A glutamate stands out on one strand of this site in a YCII-related domain-containing protein from the Terrabacteria group, placing a charge beside a largely nonpolar surface of strands and helices. The structures and binding effects described here came from computational prediction, not from laboratory measurement.

Target sequence: MRYAMMICVDESEAGTTTESSDDNGMQEIYAWFEKWAGAGKIADGGAELQSVSTARTVRGAGADRSVTDGPFIETKEAVAGFVILEAESLDEALEVASTWPGLSYPSVAVEVRPTVDHSGDMG

Starting minibinder, 68 residues: SPSVLSPLEQEQVRRLARVVGVKDPEAALKVVDEKFRRYRKETGLPKGRPDFTMIVLFSFIMEYKRSQ

Folding the sequences together gives this model.
Amino acid sequence: MRYAMMICVDESEAGTTTESSDDNGMQEIYAWFEKWAGAGKIADGGAELQSVSTARTVRGAGADRSVTDGPFIETKEAVAGFVILEAESLDEALEVASTWPGLSYPSVAVEVRPTVDHSGDMG
Amino acid sequence: SPSVLSPLEQEQVRRLARVVGVKDPEAALKVVDEKFRRYRKETGLPKGRPDFTMIVLFSFIMEYKRSQ
Repeated sequence: MRYAMMICVDESEAGTTTESSDDNGMQEIYAWFEKWAGAGKIADGGAELQSVSTARTVRGAGADRSVTDGPFIETKEAVAGFVILEAESLDEALEVASTWPGLSYPSVAVEVRPTVDHSGDMG
Repeated sequence: SPSVLSPLEQEQVRRLARVVGVKDPEAALKVVDEKFRRYRKETGLPKGRPDFTMIVLFSFIMEYKRSQ
């Protein structure tokens, strides 16, 4: 079963800095991907998202359509990227996600949510 | 077009491609490097945090693997 692993960041805090996460941060992230991809637990790499300030929210249809700046709901941590996990259970998906090296920063949280699997319908 | 991946990043792409079963990691690297160059050009984003860079590189590795 596939799980969305959303990496959420509080952009108002001192966020990412390439200087403080140069070689050591890269080594930890690389090791995370090597470990879990090697175990078959990462189905896809997902994507990186731009700042929440670039978000636009569309509501309504036809003449009632509106577009507003920002995400559909303001949150402390906003989704900054995601990974698609392949796991046998939510507990296993949480094991994988709990080892995400970015969790060492208090500004980072990870949300895990099961996907609805439609891949079998497509063959 | 010149590589935008550091030598360290290039080696990490090769190693990760091998881990996920890509038969020719060097061929994968060439494709992934070109895709990452385009990604940075089109988005205008600076090379960001290592964790998000690796997410993007891994997605390109998996796309390459599926195209084989």

That glutamate, target E48, initially accepted a hydrogen bond from Y39 in binder helix 2. Binder helix 1 lay against the target helix bearing Y30, F33 and E34, while helix 3 contacted that helix and the neighbouring strands. Each round made substitutions in the parent sequence, the best binder design up to that point.

## Round 1

G48->N replaced a binder loop glycine that had no stable contact with the target. Predicted affinity rose, and the variant became the parent sequence. The asparagine formed no lasting contact either, so the contacts did not explain the gain.

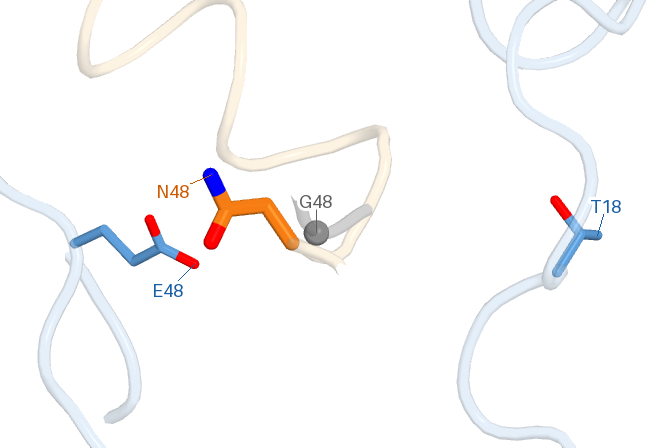
G48->N is shown with the old residue in gray, the new side chain in orange, and target T18 and E48 in blue. Here and below, any dashes link polar atoms that lie close in one sampled model; some don't hold up in repeat predictions, and the text doesn't count them.

## Round 2

F52->Y + F58->P altered helix 3, where F52 had packed against target I7, E48, A80 and G81, and F58 against target F33, A37, I42 and D44. For this pair, predicted binding was far lower, and the parent sequence was kept. The binder shifted, bringing Y52 to target G102 and Y105 and P58 to target Y30 and F33, and binder Y39 lost its hydrogen bond. Proline may have distorted the helix, or the added hydroxyl may have fitted poorly against the strands.

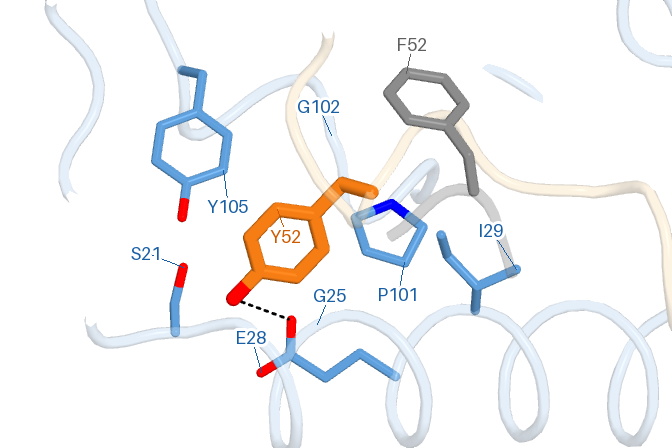
F52->Y is shown near target I29, G102 and Y105, with the old binder overlaid on the new pose.

## Round 3

D51->F + F52->L changed adjacent helix 3 residues: D51, which touched target I29 and W100, and the strand-facing F52. The variant appeared to bind less strongly than the parent sequence in the prediction and was dropped. F51 met target I29, G102 and Y105 but not W100, while L52 retained target I7, E48 and A80 but lost G81. Removal of either the acid or the original ring could have been responsible.

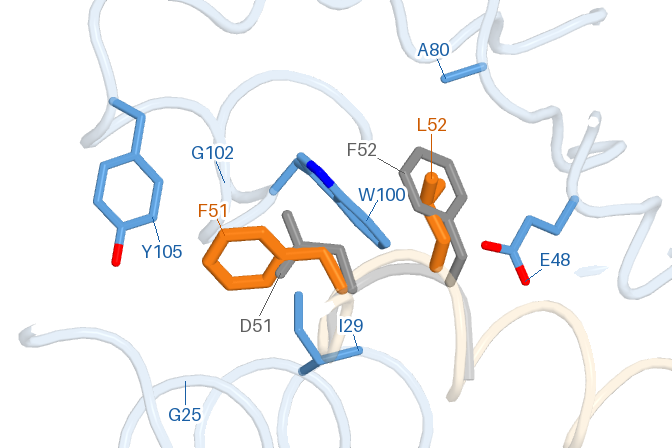
D51->F + F52->L is shown with target I29, E48, A80, W100, G102 and Y105.

## Round 4

F52->S alone removed the ring that lay on target I7, E48, A80 and G81. When it was introduced, modelled binding declined, so F52 stayed. The serine touched and hydrogen-bonded to target E48 but reached none of the other former partners. A polar bond evidently did not make up for broad nonpolar packing on the strands.

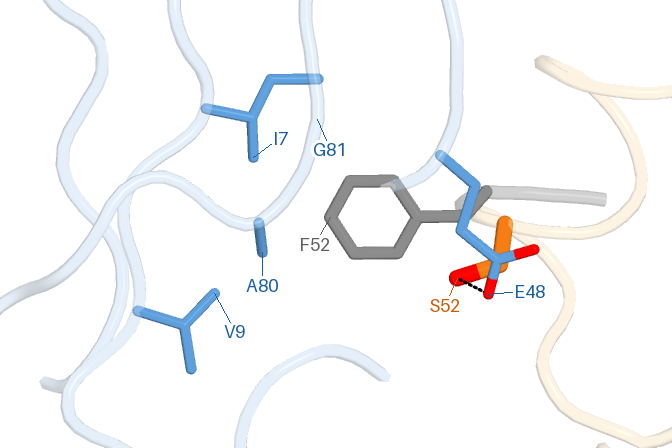
F52->S is shown with target I7, V9, E48, A80 and G81.

## Round 5

R15->K + D51->E preserved the charge at each position. R15 in helix 1 had formed a salt bridge with target E34, and D51 had rested against target I29 and W100. Computed affinity went up, and both substitutions were carried forward. K15 only grazed target E34, E51 kept the aspartate's partners, and binder Q12 gained a hydrogen bond to the backbone of target Y30, although binder I55 lost target F33. The longer acid may have fitted better, or helix 1 may have settled more favorably; neither substitution was tested alone.

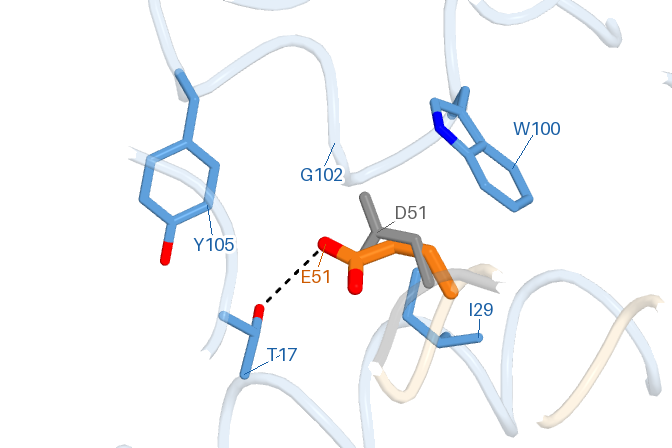
D51->E is shown with target T17, I29, W100, G102 and Y105.

## Round 6

E51->I + F58->Y replaced the acid beside target I29 and W100 and added a hydroxyl to the ring on target F33, A37 and I42. Predicted binding was lower for this variant, which was set aside. Each position kept its partners, with I51 also reaching target T17 and Y105 and Y58 hydrogen-bonding to the backbone of target I42. Binder Q12, however, lost its hydrogen bond to target E34. That loss, the missing charge or the cost of burying a hydroxyl may have outweighed the added contacts.

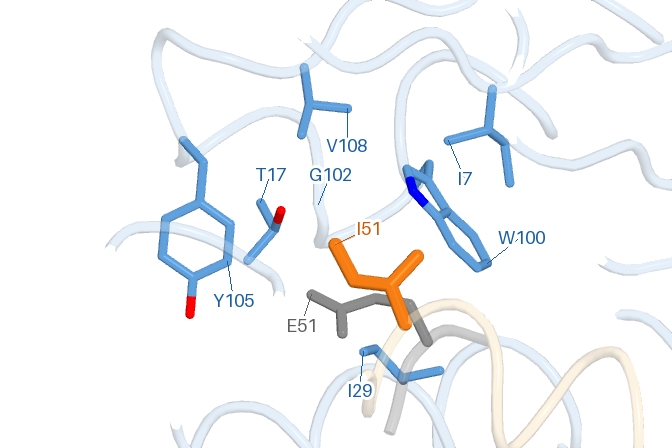
E51->I is shown with target T17, I29, W100 and Y105.

## Round 7

N48->G + F52->S restored the loop glycine, where N48 had brushed target T18 and E19, and again took the ring off the strands. The variant was predicted to bind much less strongly than the parent sequence, which was retained. Binder G48 had no persistent partner, and S52 touched only target E48. The drop exceeded that for F52->S alone, consistent with a benefit from N48, although the parent sequence had changed in between.

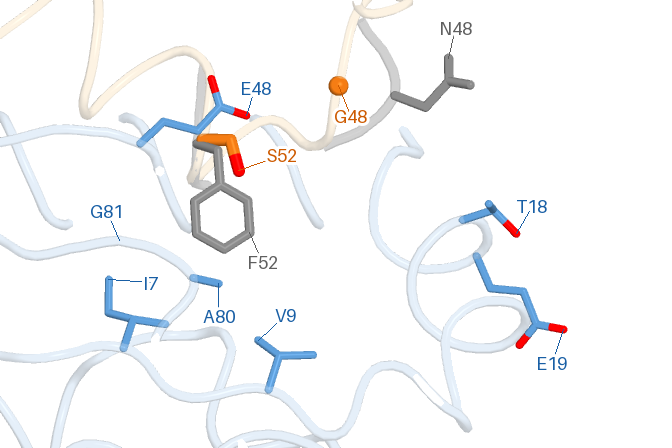
N48->G + F52->S is shown with target I7, T18, E19, E48 and A80.

## Round 8

Y39->F + R49->A + P50->Y spanned helix 2, the loop and the start of helix 3. Y39 had hydrogen-bonded to target E48, R49 had skimmed target T16 and T17, and P50 had touched target M26. With these substitutions, computed binding declined sharply, and none was kept. F39 scarcely reached target E48, A49 made no stable contact, and Y50 stayed on target M26, while binder Q12 lost its hydrogen bonds. Loss of the Y39 hydroxyl was a plausible cause, but so was loss of the arginine or of a proline suited to starting a helix.

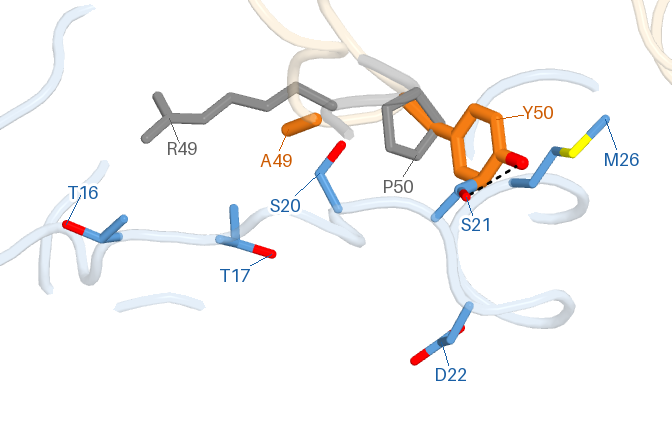
R49->A + P50->Y is shown with target T16, T17, S21 and M26.

## Round 9

L16->N + F52->H made two nonpolar positions more polar: L16 in helix 1, against target F33 and E34, and F52, against target I7, E48, A80 and G81. Predicted affinity fell steeply, leaving the parent sequence in place. The variant could not be positioned reliably on the target, so no new contacts could be assigned. Polar groups are costly to strip of water and probably suited one or both sites poorly.

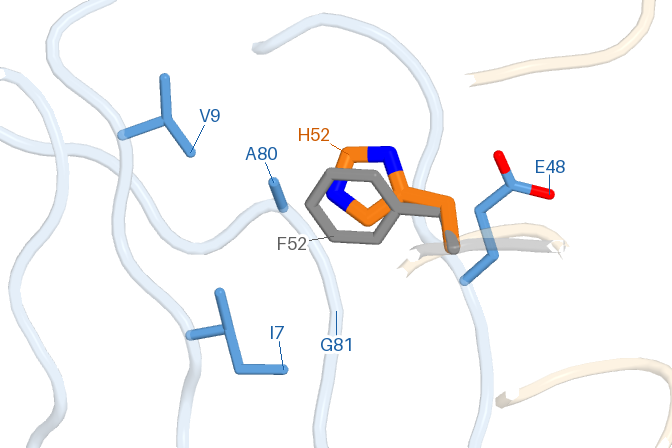
F52->H is shown with target I7, V9, E48, A80 and G81.

## Round 10

I55->L moved the branch point of a helix 3 side chain that sat on target G46, A47 and V83. For this substitution, modelled binding was much lower, and isoleucine was retained. L55 touched target F33, G45, A47 and V83, but binder Q12 lost its hydrogen bonds to target Y30 and E34. Since the two side chains are equal in size, shape probably mattered, perhaps by altering how the whole binder was seated.

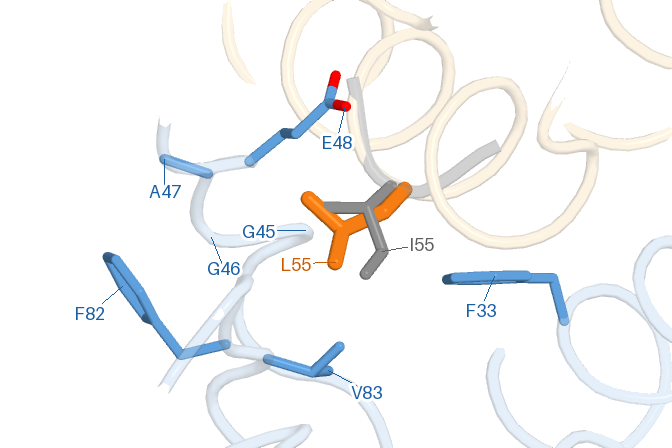
I55->L is shown with target F33, G45, G46, A47 and V83.

## Round 11

M62->I + R66->T changed the far end of helix 3, where M62 leaned on target D44 and R66 formed a salt bridge with it. The variant seemed, by prediction, to bind less strongly than the parent sequence and was not adopted. Neither new residue held a contact with the target. The shorter side chains presumably could not reach the aspartate, and threonine offered no complementary charge.

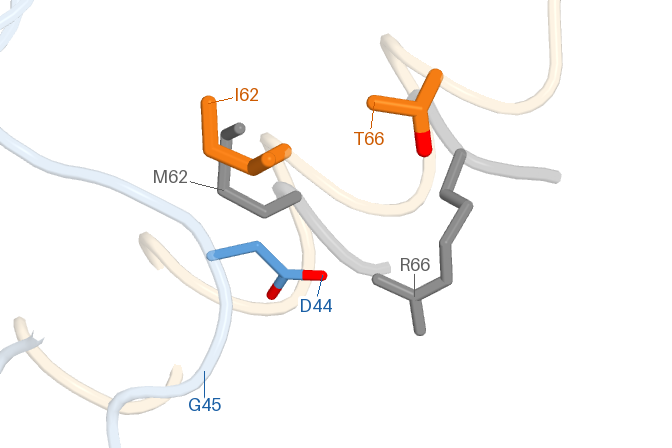
M62->I + R66->T is shown with target D44 and G45.

## Round 12

E51->D + F52->V shortened the acid next to target I29 and W100 and replaced the ring on the strands with a small branched group. When the pair was introduced, predicted binding declined markedly, and the parent sequence stood. D51 kept the same partners, whereas V52 touched only target E48, and binder Q12 lost target E34. Uncovering target I7, A80 and G81 probably contributed, as with serine, though the shorter acid may have added to the loss.

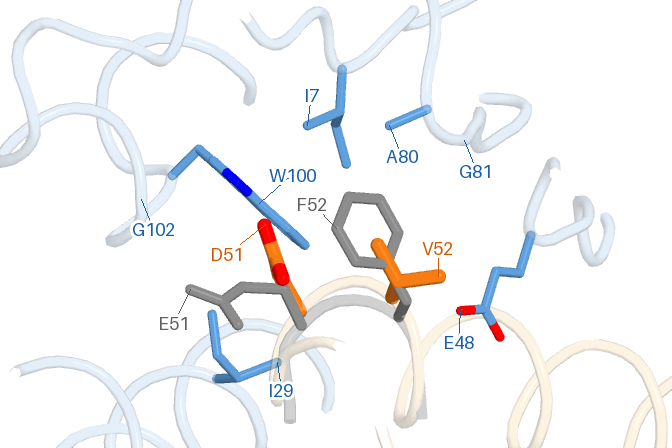
E51->D + F52->V is shown with target I7, I29, E48, A80, G81 and W100.

## Round 13

L8->I + E9->M + Q12->M resurfaced helix 1. L8 had lightly touched target M26 and Y30, E9 had grazed target Y30, and Q12 had hydrogen-bonded to target E34 and the Y30 backbone. Computed affinity increased, and the variant became the parent sequence. I8 met target D23, M9 met target M26, and M12 lay across target M26, Q27 and Y30; binder K15 and L16 also gained target Y30. Nonpolar packing on this target helix apparently more than replaced the hydrogen bonds, though no single substitution could be credited.

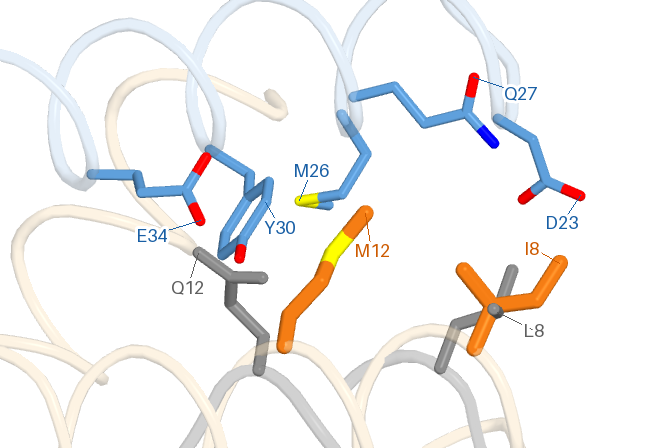
L8->I + Q12->M is shown with target D23, M26, Q27, Y30 and E34.

## Round 14

L16->F + M54->N enlarged a helix 1 residue touching target Y30, F33 and E34 and replaced a helix 3 methionine nestled among target M26, I29, Y30 and F33. Predicted binding was far lower for the pair, which was discarded. No dependable binding arrangement emerged. Asparagine may have been too short and polar for the methionine's hydrophobic surroundings, or phenylalanine may have crowded the target helix.

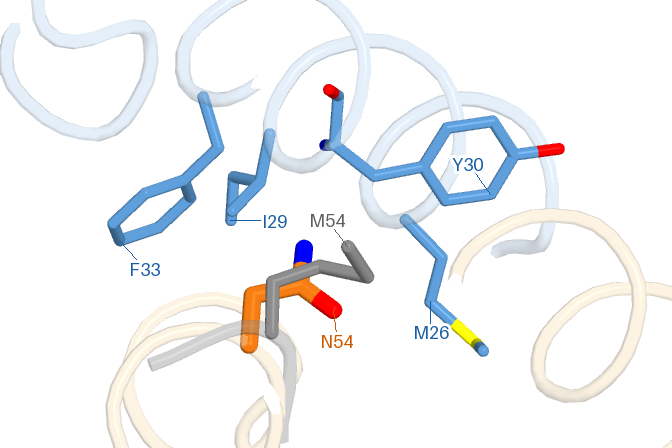
M54->N is shown with target M26, I29, Y30 and F33.

## Round 15

S59->P + M62->P placed two prolines in helix 3. S59 had touched target G45 and hydrogen-bonded to the backbone of target G46, while M62 had brushed target A43 and D44. The variant was expected to bind far less strongly than the parent sequence and was not carried forward. Its placement on the target was uncertain. Proline lacks the amide hydrogen needed within a helix, so helix 3 was probably disrupted.

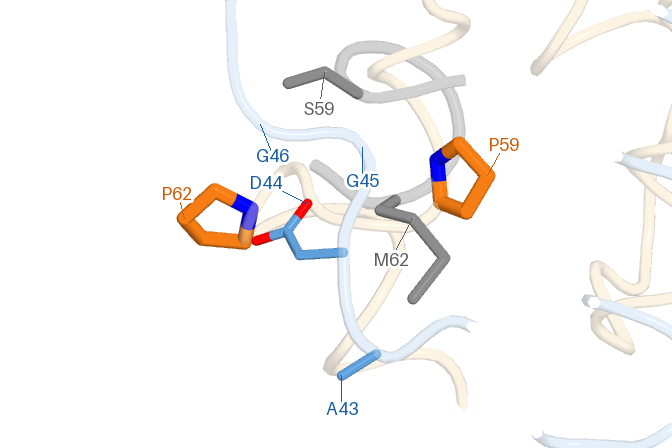
S59->P + M62->P is shown near target A43, D44, G45 and G46, with the variant overlaid on the earlier pose.

## Round 16

M12->F + K47->H put a ring at the helix 1 position facing target M26, Q27 and Y30 and replaced a loop lysine that had no regular partner. When they were introduced, modelled binding improved, and both were kept. F12 retained the methionine's partners. H47 packed against target E48 and A80, made a backbone hydrogen bond to that glutamate, and bonded to the backbone of target L49. Binder P46 gained target E48 and Q50, while binder S59 lost its hydrogen bond. The gain may have come from the loop docking on the strand, from aromatic packing beside target Y30, or from both.

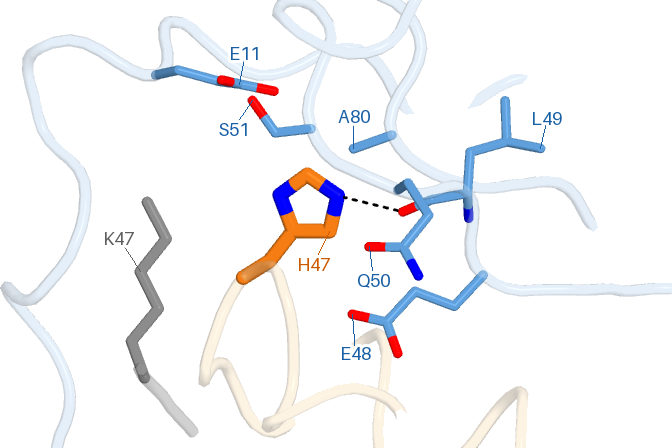
K47->H is shown near target E48, L49, Q50 and A80, with the old binder overlaid on the new pose.

## Round 17

I55->M placed a longer, unbranched side chain where isoleucine touched target F33, A47, V83 and W100. Predicted affinity dropped sharply, and the parent sequence was unchanged. M55 exchanged target W100 for F82. Binder P46 lost its contacts, and binder H47 lost its backbone hydrogen bond to target E48. As with leucine, a different shape here seemed to unsettle other parts of the interface.

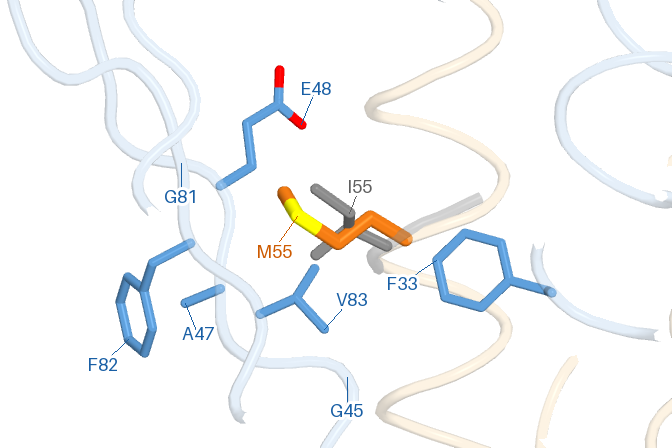
I55->M is shown with target F33, A47, E48, F82 and V83.

## Resulting design and site preferences

The best design was that of round 16, which carried L8->I + E9->M + Q12->F + R15->K + K47->H + G48->N + D51->E relative to the start. It was predicted to bind far better than the starting design, with a confidently modelled interface.

Final sequence: SPSVLSPIMQEFVRKLARVVGVKDPEAALKVVDEKFRRYRKETGLPHNRPEFTMIVLFSFIMEYKRSQ

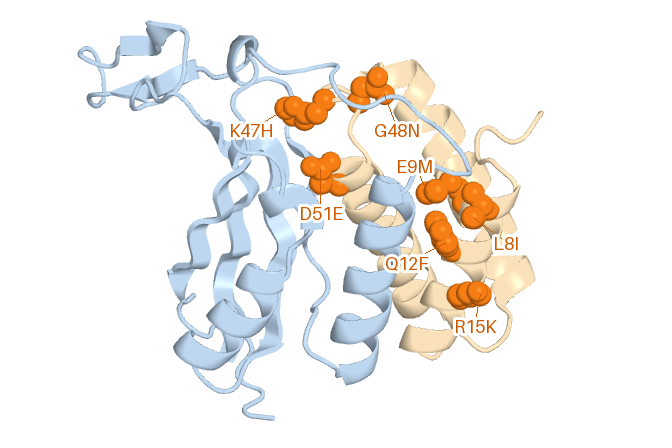
The final complex is shown with the target in pale blue, the binder in pale orange, and side chains that differ from the start as orange spheres.

The predictions favored a nonpolar core on binder helix 3: phenylalanine at 52 over target I7, V9, E48, A80 and G81, and isoleucine at 55 against target F33, A47, V83 and W100. Single substitutions supported both choices, as well as asparagine at loop position 48. On the less direct evidence of combined substitutions, they favored binder M54 and F58 around target F33, nonpolar residues at 9, 12 and 16 along the helix bearing target M26 and Y30, and glutamate at 51. Favored designs also supplied partners for the target's acids, with binder Y39 and H47 at target E48 and binder R66 at target D44; a salt bridge from binder R40 to target E19 was present but untested.

The predictions disfavored serine at binder position 52, and even leucine or methionine at 55. Variants with any other tested residue at 52, a nonpolar residue at 51, asparagine at 16 or 54, or proline in the interior of helix 3 also fared worse, although each carried more than one substitution.